Antibody variants against the bacterial ribonuclease P protein component

A valine on a helix of the bacterial ribonuclease P protein component marked the site studied here, with loops from both chains of an antibody Fv gathered around it. Nearby lay a stretch of strand and several arginines. All structures and effects on binding were computed rather than measured, and they may be mistaken.

Target sequence: MQSRHRLTGSKRFSQIHVEGSSAANRLLVIRYLANGSDCSRFGFLVSKRIGNAVVRNRVKRRLREAVRLNPVKEGWDALFIARRGAETAGFQELKDATDNLLRRADLVDTRPQPTGPGQTVDQPASRDSTDVPTDGFA

Starting design: VH: EVQLVQSGAEVKKPGASVKVSCKASGYTFTDYYIHWVRQAPGQGLEWIGYINPDDGKTTYRRKFQGRVTMTADTSTSTVYMELSSLRSEDTAVYYCARLDDYNSALAYWGQGTLVTVSS VL: DVQVTQSPSSLSASVGDRVTITCRSSQSLLDLKSEIRLSWYLHKPGKAPQLLIYEIFDRASGVPDRFSGSGSGTDFTLTISSLQPEDFATYYCQQSIRGTYTFGQGTKVEIK

Modelled complex:
Amino acid sequence: MQSRHRLTGSKRFSQIHVEGSSAANRLLVIRYLANGSDCSRFGFLVSKRIGNAVVRNRVKRRLREAVRLNPVKEGWDALFIARRGAETAGFQELKDATDNLLRRADLVDTRPQPTGPGQTVDQPASRDSTDVPTDGFA
Amino acid sequence: EVQLVQSGAEVKKPGASVKVSCKASGYTFTDYYIHWVRQAPGQGLEWIGYINPDDGKTTYRRKFQGRVTMTADTSTSTVYMELSSLRSEDTAVYYCARLDDYNSALAYWGQGTLVTVSS
Amino acid sequence: DVQVTQSPSSLSASVGDRVTITCRSSQSLLDLKSEIRLSWYLHKPGKAPQLLIYEIFDRASGVPDRFSGSGSGTDFTLTISSLQPEDFATYYCQQSIRGTYTFGQGTKVEIK
């Protein structure tokens, strides 16, 4: 993930935790807040209760890859926080969990991407009104 | 080690004001909001509000709007909560608290400050 | 707007008992964009409150395995699987939706 898309710093994390919106599934939590810039940034939090440094770094790498594979809207700061079970999940499970949260947070850019000259105006992506509630297990 | 150390107990008359301090250490003071919570005798915990020490912005529970003022002094890493027009119902232990590093829950607490309002 | 209400207001139990405390939200957290910011605290006289559970079921650092949280929607539960003498305290649920923090009225657990 390019450095301009990396969210770092405890100050912004704290702000997002207090003021941001949130959604969760069995494996992950997303916290997100508009940043007023033309670039979205992503942070990945994996606490020591999840595993040793090798395990935590693997989970972070997989989450970064899962987010990178999505066409995301710009202008947002988002934190992905690993929950218990993320350390034993396969990559496809983590990707499905990531895709689920990006959709529920309305952070997926669903506009067709231009393939040639001619696009002059971006349209705001509409929010998907069919958000699926997290099961009572969460 | 994160520590929040509060000022000592206060005794006040109705109609007066009280200013309680909370000195933070063991972390970067401006990186985390400070919350205030109180407990009156025989009652439950009651959230008062919070301050962002970085920019001084505050949010107060509606019940306290107009009577509470929170401020931060970055040179001393200290947050203050002032409650004015005190009534006997404001007798309580007042706590400052800080978020966990990974979520919005209040993981670190000061030792509490007893404020007694009596005539 | 969102209130949380605890039940029971108090209970008495013996060491080793399984204790269950419930917290009910006045509005479904699912209807609040699947919000999960519900926490549980322990509070003993003369001590600062202690965070036990955050985000419905995740234990805070240093909290023993006998404490667990569950629930969704409007109904949430703190369970102590085997009550210990040090668990005499008042327990509070708390929601923290976008900077609005609200505590339940508390549940006092008395050890016989």
């Amino acid at each position: 993930m390019q450095s301009r898309h990396r969210l770092t710093g405890s100050k912004r994390f704290s702000q997002i935790h207090v003021e941001g919106s949130s959604a969760a599934n069995r494996l992950l939590v997303i916290r997100y807040l508009a940043n007023g810039s033309d670039c979205s940034r992503f942070g990945f939090l994996v606490s020591k209760r999840i595993g040793n440094a090798v395990v935590r770094n693997r989970v972070k790498r997989r989450l970064r890859e899962a987010v990178r594979l999505n066409p995301v809207k710009e202008g947002w700061d988002a934190l992905f926080i690993a929950r218990r079970g993320a350390e034993t999940a396969g990559f496809q499970e983590l990707k499905d969990a990531t895709d689920n949260l990006l959709r529920r947070a309305d952070l997926v850019d669903t506009r067709p991407q231009p393939t040639g000259p001619g696009q002059t105006v971006d349209q705001p992506a509409s929010r998907d009104s069919t958000d699926v509630p997290t099961d009572g297990f969460a | 080690e994160v520590q929040l150390v509060q000022s000592g107990a206060e005794v006040k008359k109705p109609g007066a004001s009280v200013k309680v301090s909370c000195k933070a250490s063991g972390y970067t003071f401006t990186d985390y909001y400070i919350h205030w919570v109180r407990q009156a005798p025989g009652q439950g915990l009651e959230w008062i509000g919070y301050i962002n020490p970085d920019d001084g912005k505050t949010t107060y529970r509606r019940k306290f709007q107009g009577r509470v003022t929170m401020t931060a002094d970055t040179s001393t890493s200290t947050v203050y909560m002032e409650l004015s027009s005190l009534r006997s119902e404001d007798t309580a232990v007042y706590y400052c608290a800080r978020l966990d590093d990974y979520n919005s829950a209040l993981a670190y607490w000061g030792q509490g400050t007893l404020v007694t309002v009596s005539s | 707007d969102v209130q949380v209400t605890q039940s029971p207001s108090s209970l008495s139990a013996s060491v080793g008992d399984r204790v269950t405390i419930t917290c009910r939200s006045s509005q479904s957290l699912l209807d609040l964009k699947s919000e999960i910011r519900l926490s549980w605290y322990l509070h003993k006289p003369g001590k600062a409150p202690q965070l036990l559970i955050y985000e419905i079921f995740d234990r805070a650092s240093g909290v023993p395995d006998r404490f667990s949280g569950s629930g969704s929607g409007t109904d949430f539960t703190l369970t102590i699987s085997s009550l210990q003498p040090e668990d005499f305290a008042t327990y509070y649920c708390q929601q923290s939706i976008r900077g609005t923090y609200t505590f339940g009225q508390g549940t006092k657990v008395e050890i016989k």

Numbering is sequential along each chain and follows no antibody scheme. Each candidate was made from the incumbent, the best design so far, and compared with it. Its changes were carried forward only if it replaced the incumbent.

The first candidate, heavy-chain D31Q+Y50K, was strongly disfavored by the calculation. The aspartate had rested against target S10 and K11, and the tyrosine against the valine, target V18. Lysine is probably a poor partner for that nonpolar side chain, but no reliable pose emerged and neither change was isolated.

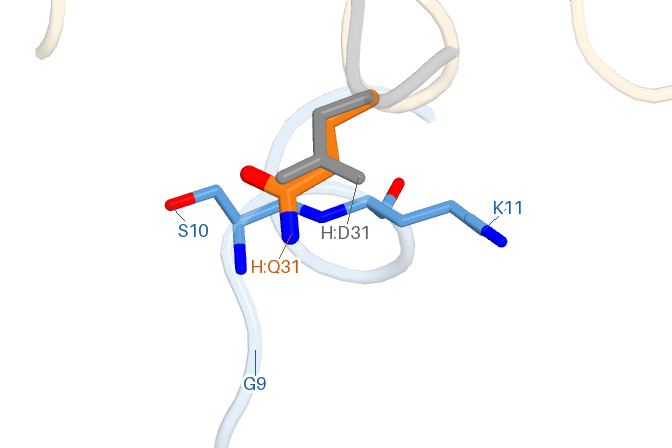
Heavy-chain D31Q is overlaid on the earlier pose near target G9, S10 and K11, with the old side chain gray, the new one orange and target residues blue. Throughout, dashed lines are the polar contacts of just the one model drawn; the description keeps to bonds found in a majority of the models.

Heavy-chain Y33F left predicted binding essentially unchanged. Phenylalanine kept the ring's contacts with target Q15, V18 and E19 but lost the hydrogen bond to E19, suggesting that the hydroxyl contributed little.

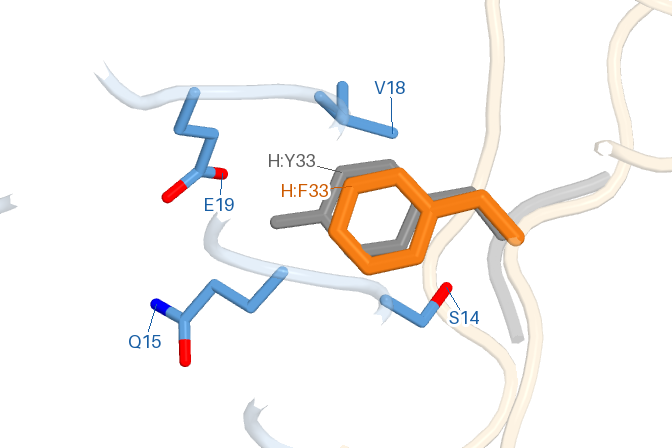
Heavy-chain Y33F is shown with target S14, Q15, V18 and E19.

Heavy-chain L99F + light-chain S34N was neither favored nor disfavored. The phenylalanine reached target H17 as well as V18, while the asparagine gave up serine's hydrogen bond to target R104 and only grazed S21. The pose moved, with gains and losses elsewhere that may have cancelled.

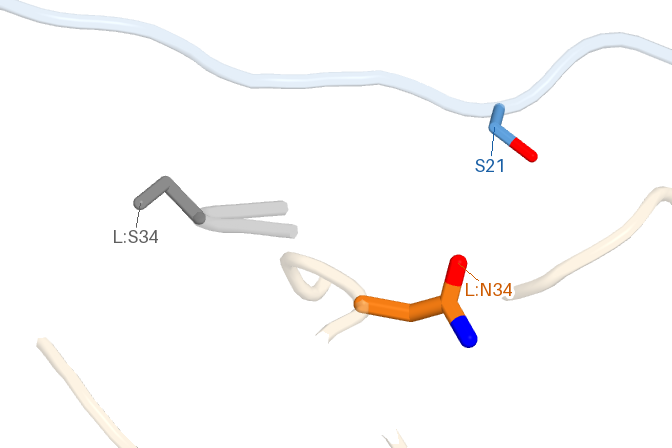
Light-chain S34N is shown by target S21, with the old binder overlaid on the new pose.

The calculation placed heavy-chain Y32Q + light-chain E55I+R98N level with the incumbent. The glutamine traded packing against target S10 and S14 for a hydrogen bond to S14, and the asparagine lost arginine's hydrogen bond to target S21. Isoleucine removed a salt bridge to target R31, but lay against target V29 and bonded through its backbone to R83, perhaps in compensation.

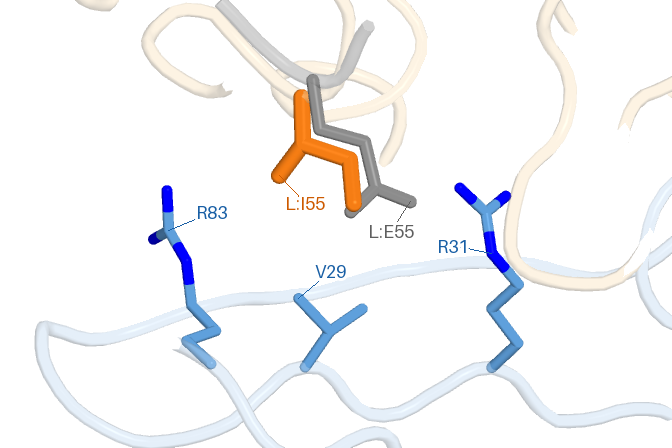
Light-chain E55I is shown with target V29, R31 and R83.

Light-chain F57I was favored by the calculation and became the incumbent. Both side chains only brushed target R83, so direct contact did not explain the gain. Elsewhere, heavy-chain S104 gained a hydrogen bond to target R31 and the backbones of light-chain K33 and E35 bonded to target S22, although heavy-chain D31 lost its bond to target S14. The smaller residue may have let neighboring loops settle differently.

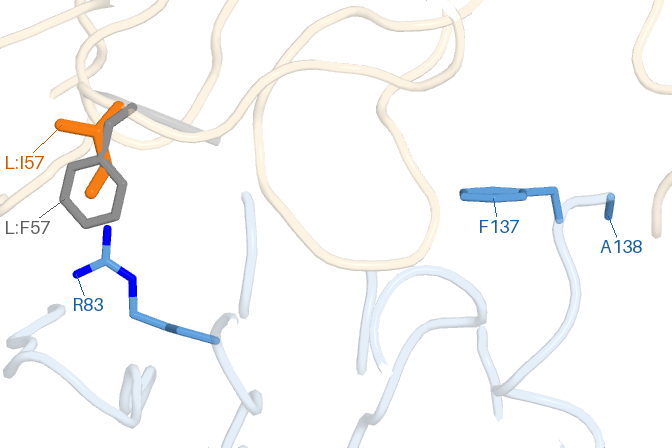
Light-chain F57I is shown beside target R83, F137 and A138.

Heavy-chain D31F + light-chain E55T+I57L was expected to be a much weaker binder. The phenylalanine stayed against target K11 but left S10, and leucine remained as marginal to target R83 as isoleucine had been. Threonine lost both the salt bridge to target R31 and a backbone bond to R83. The pose shifted and the recently gained bonds were lost or rearranged, though no single change could be blamed.

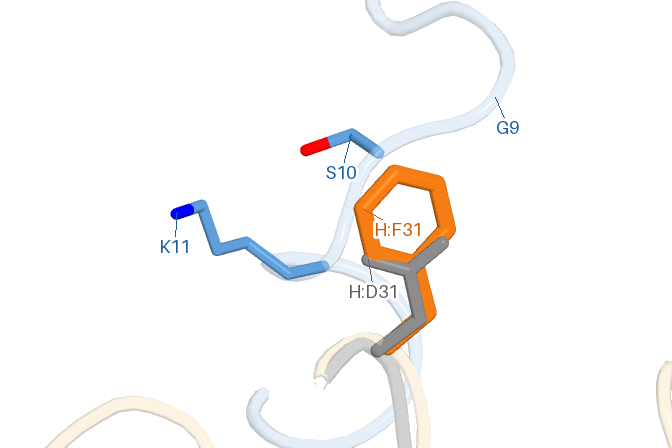
Heavy-chain D31F is shown with target G9, S10 and K11.

With heavy-chain Y33N+Y50D+D101N, predicted binding fell sharply. The aspartate had made only faint contact with target H17 and L45, whereas both tyrosines had covered target V18. Exchanging those rings for short polar groups plausibly left the valine exposed, but the candidate could not be placed with confidence.

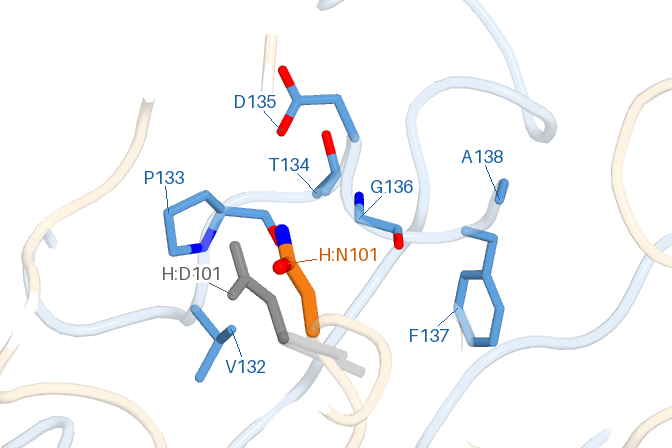
Heavy-chain D101N is shown with the target segment from V132 to A138.

Heavy-chain D101Q + light-chain R37W made no appreciable difference to the prediction. The arginine had hydrogen-bonded to target S22 and the backbone of H17 and G20, while sitting near the like charge of target R31. Tryptophan kept a bond to S22 and spread over target S22, A23, A24 and V29, and the glutamine made a backbone bond to target H17. The arginine's interactions thus appeared replaceable.

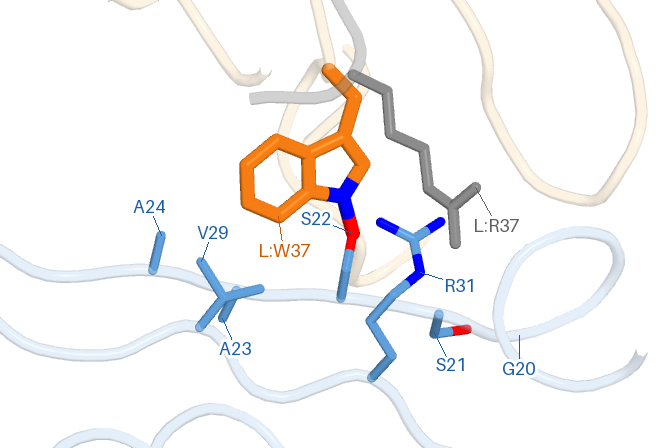
Light-chain R37W is shown with target G20 to A24, V29 and R31.

Light-chain Y54W+R59G+G99V was expected to bind about as well as the incumbent. Tryptophan met target I81 where tyrosine had skimmed R49, and the arginine it accompanied in being replaced had held no steady contact. Valine lay against target E19 but lost glycine's backbone bond to V18. Lost bonds to target S22 and A24 may also have offset the added packing.

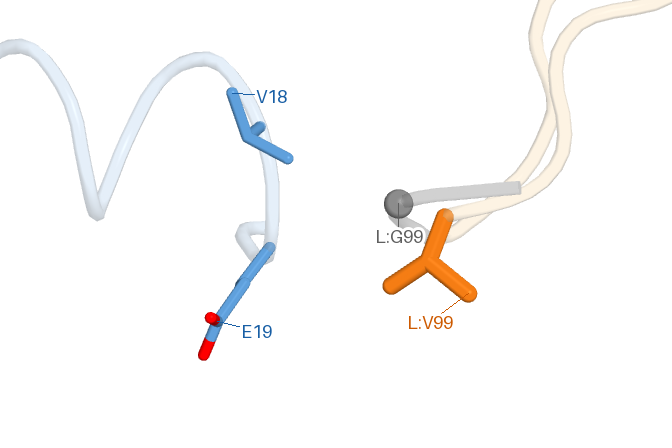
Light-chain G99V is shown beside target V18 and E19.

The calculation strongly disfavored heavy-chain Y33N + light-chain R37P. These changes removed a ring from target Q15, V18 and E19, along with the arginine that bonded to target H17, G20 and S22. Proline might also have distorted its loop, but without a dependable pose the cause remained open.

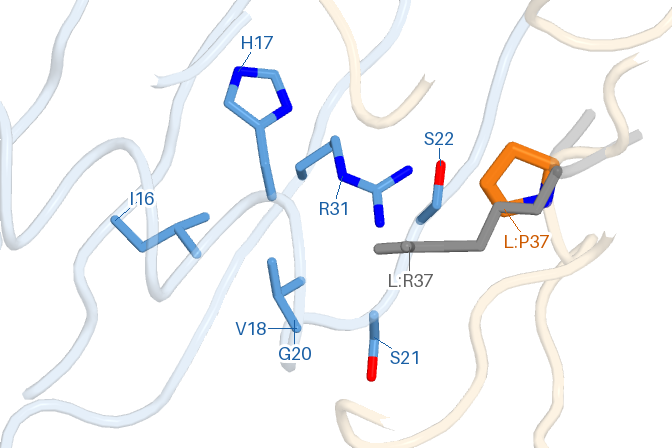
Light-chain R37P is shown near target H17, G20, S22 and R31.

Heavy-chain D54Y + light-chain Y101F was expected to be a stronger binder, and both changes passed into the incumbent. The new tyrosine stayed against target K11 without aspartate's salt bridge. The phenylalanine packed against target V18, which its predecessor had hardly reached, and light-chain contacts around target S22 rearranged. Better nonpolar cover of the valine was a plausible reason, although neither change was tested alone.

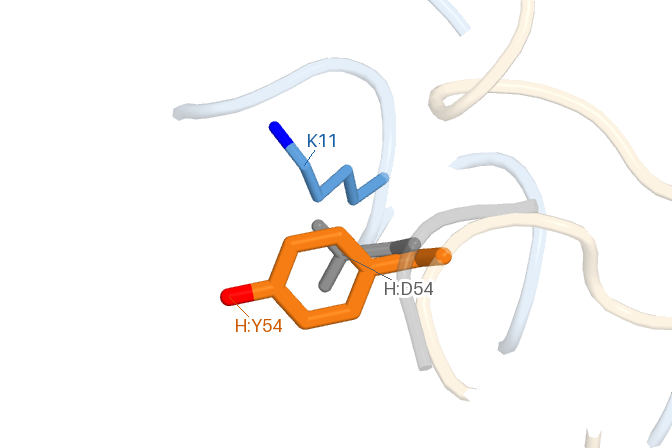
Heavy-chain D54Y is shown with target K11.

Light-chain E35V was heavily disfavored by the calculation. Glutamate had formed a salt bridge with target R104 and a hydrogen bond to the backbone of A24. Valine kept the backbone pairing with target S22 and touched A23 and A24, but could make neither of those side-chain bonds. The pose also moved, taking heavy-chain L99 off target H17 and V18, so the carboxylate may have helped position the whole Fv.

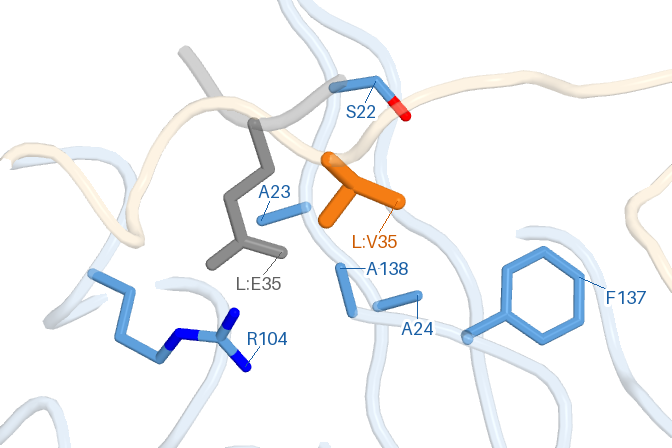
Light-chain E35V is shown with target S22, A23, A24 and R104.

For heavy-chain G26E+Y32W + light-chain D58E, the expectation was much weaker binding. Heavy-chain position 26 had no steady contact before or after, and tryptophan settled on target S14, which tyrosine had only grazed. The light-chain aspartate had bridged target R49 and R83, whereas the longer glutamate held only R83. That loss may have mattered, as may removing a flexible glycine.

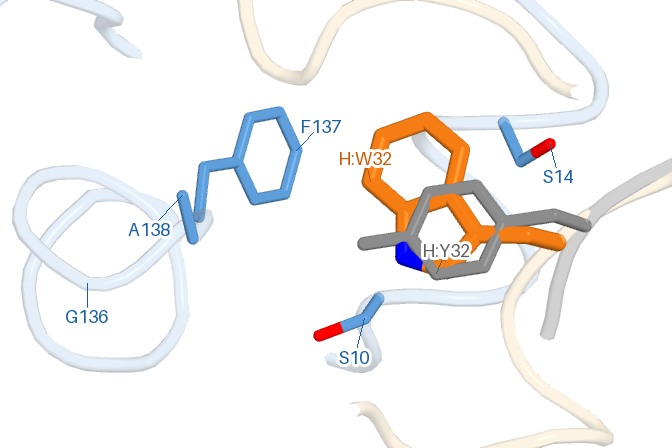
Heavy-chain Y32W is shown near target S10, S14, G136 and F137.

Light-chain E35W was expected to be a far weaker binder. Tryptophan lay against target S22, A23 and R104, but lost glutamate's hydrogen bonds and salt bridge. A new salt bridge from light-chain K33 to target D106 did not make up the difference. Together with the valine result, this suggested that packing could not stand in for the carboxylate.

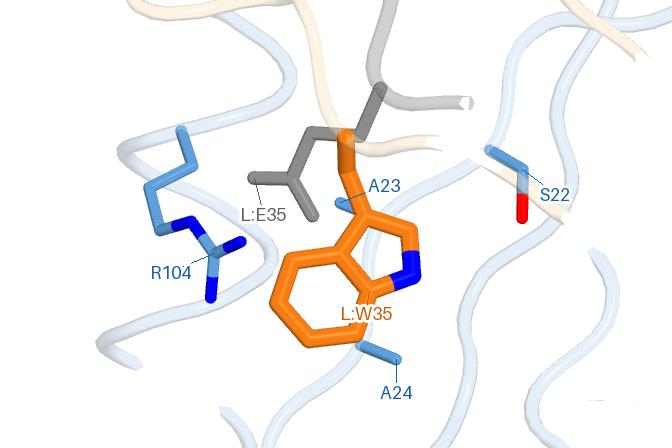
Light-chain E35W is shown with target S22, A23, A24 and R104.

Heavy-chain S104T + light-chain R37Y fell far behind the incumbent in the calculation. The serine had touched target H17 and bonded to R31, and the arginine had contacted the same residues. Adding a methyl group and a rigid ring may have crowded this shared space, but no trustworthy pose was available to show it.

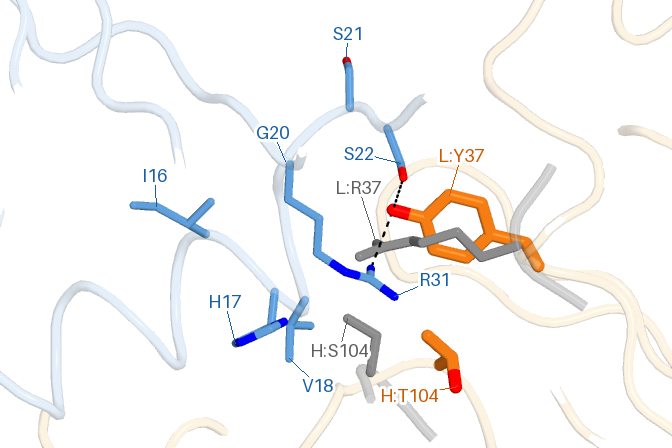
Light-chain R37Y and heavy-chain S104T are shown near target H17, G20, S22 and R31.

The calculation also strongly disfavored heavy-chain Y27A + light-chain E55L. Leucine kept contact with target V29 and the backbone bond to R83 but lost the salt bridge to R31, and in the shifted pose heavy-chain L99 left target H17 and V18. Isoleucine had earlier been tolerated at the same position, so the missing charge was an incomplete explanation. The tyrosine had no steady target contact but may have supported its own loop.

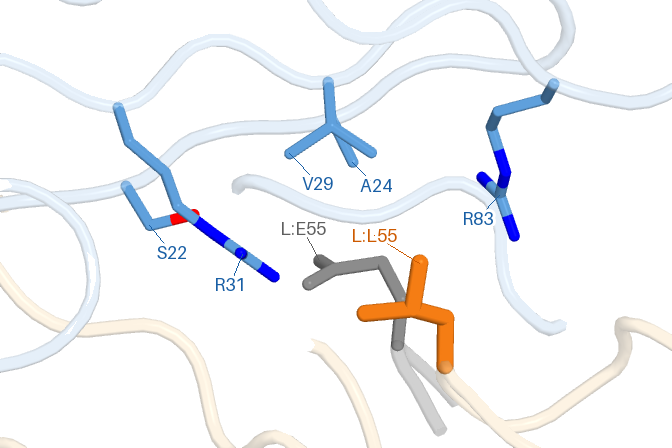
Light-chain E55L is shown near target V29, R31 and R83.

Heavy-chain Y54D + light-chain I36A+R37G was favored by the calculation and replaced the incumbent. Aspartate restored the salt bridge to target K11. Alanine made a backbone bond to target S22, where isoleucine had lacked a steady contact. Glycine gave up arginine's bonds to target H17 and G20 but removed a positive charge beside R31. The backbones of light-chain K33 and E35 also gained bonds to target S22, so the trimmed loop may have fitted the strand better, though the three changes were not separated.

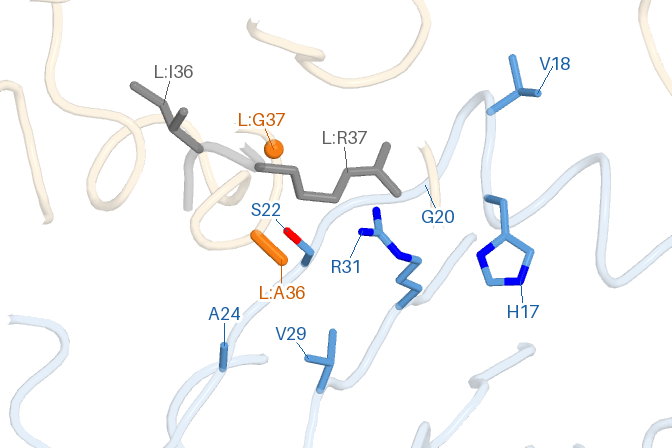
Light-chain R37G and I36A are shown near target H17, G20, S22 and R31.

This candidate was the best overall and was expected to be a much stronger binder than the starting design. It carried light-chain I36A+R37G+F57I+Y101F, with the heavy chain back at its starting sequence.

Final design: VH: EVQLVQSGAEVKKPGASVKVSCKASGYTFTDYYIHWVRQAPGQGLEWIGYINPDDGKTTYRRKFQGRVTMTADTSTSTVYMELSSLRSEDTAVYYCARLDDYNSALAYWGQGTLVTVSS VL: DVQVTQSPSSLSASVGDRVTITCRSSQSLLDLKSEAGLSWYLHKPGKAPQLLIYEIIDRASGVPDRFSGSGSGTDFTLTISSLQPEDFATYYCQQSIRGTFTFGQGTKVEIK

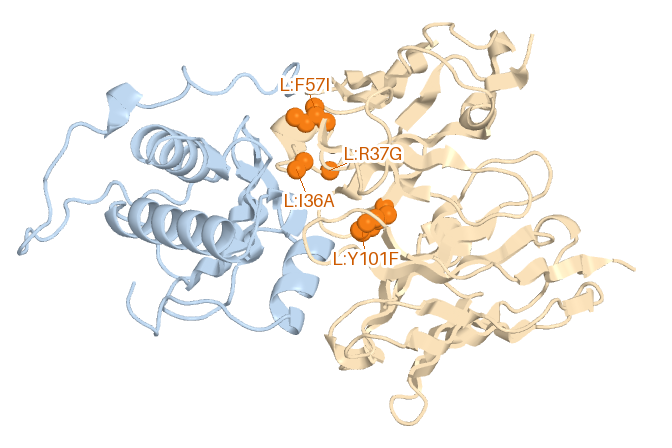
The final complex is shown with the target pale blue, the binder pale orange and side chains that differ from the start as orange spheres.

Taken together, the predictions favored acidic side chains facing the target's basic residues. The clearest case was light-chain E35, which engaged target R104 and the A24 backbone. Light-chain D58 paired with target R49 and R83, light-chain E55 with target R31, and heavy-chain D54 with target K11, although these were changed only in combinations and the last two could sometimes be replaced. Around target V18, the preferred design kept aromatic or nonpolar groups at heavy-chain Y33, Y50 and L99, with the hydroxyl of the first apparently dispensable.

The predictions also favored isoleucine over phenylalanine at light-chain position 57 and, within combined changes, phenylalanine at light-chain 101 and small residues at light-chain 36 and 37, where the loop backbone met target S22. They argued against hydrophobic replacements for light-chain E35 and, less directly, against polar or charged substitutes for the tyrosines on target V18 and proline or tyrosine at light-chain 37. New packing bought at the cost of existing polar bonds was seldom an improvement.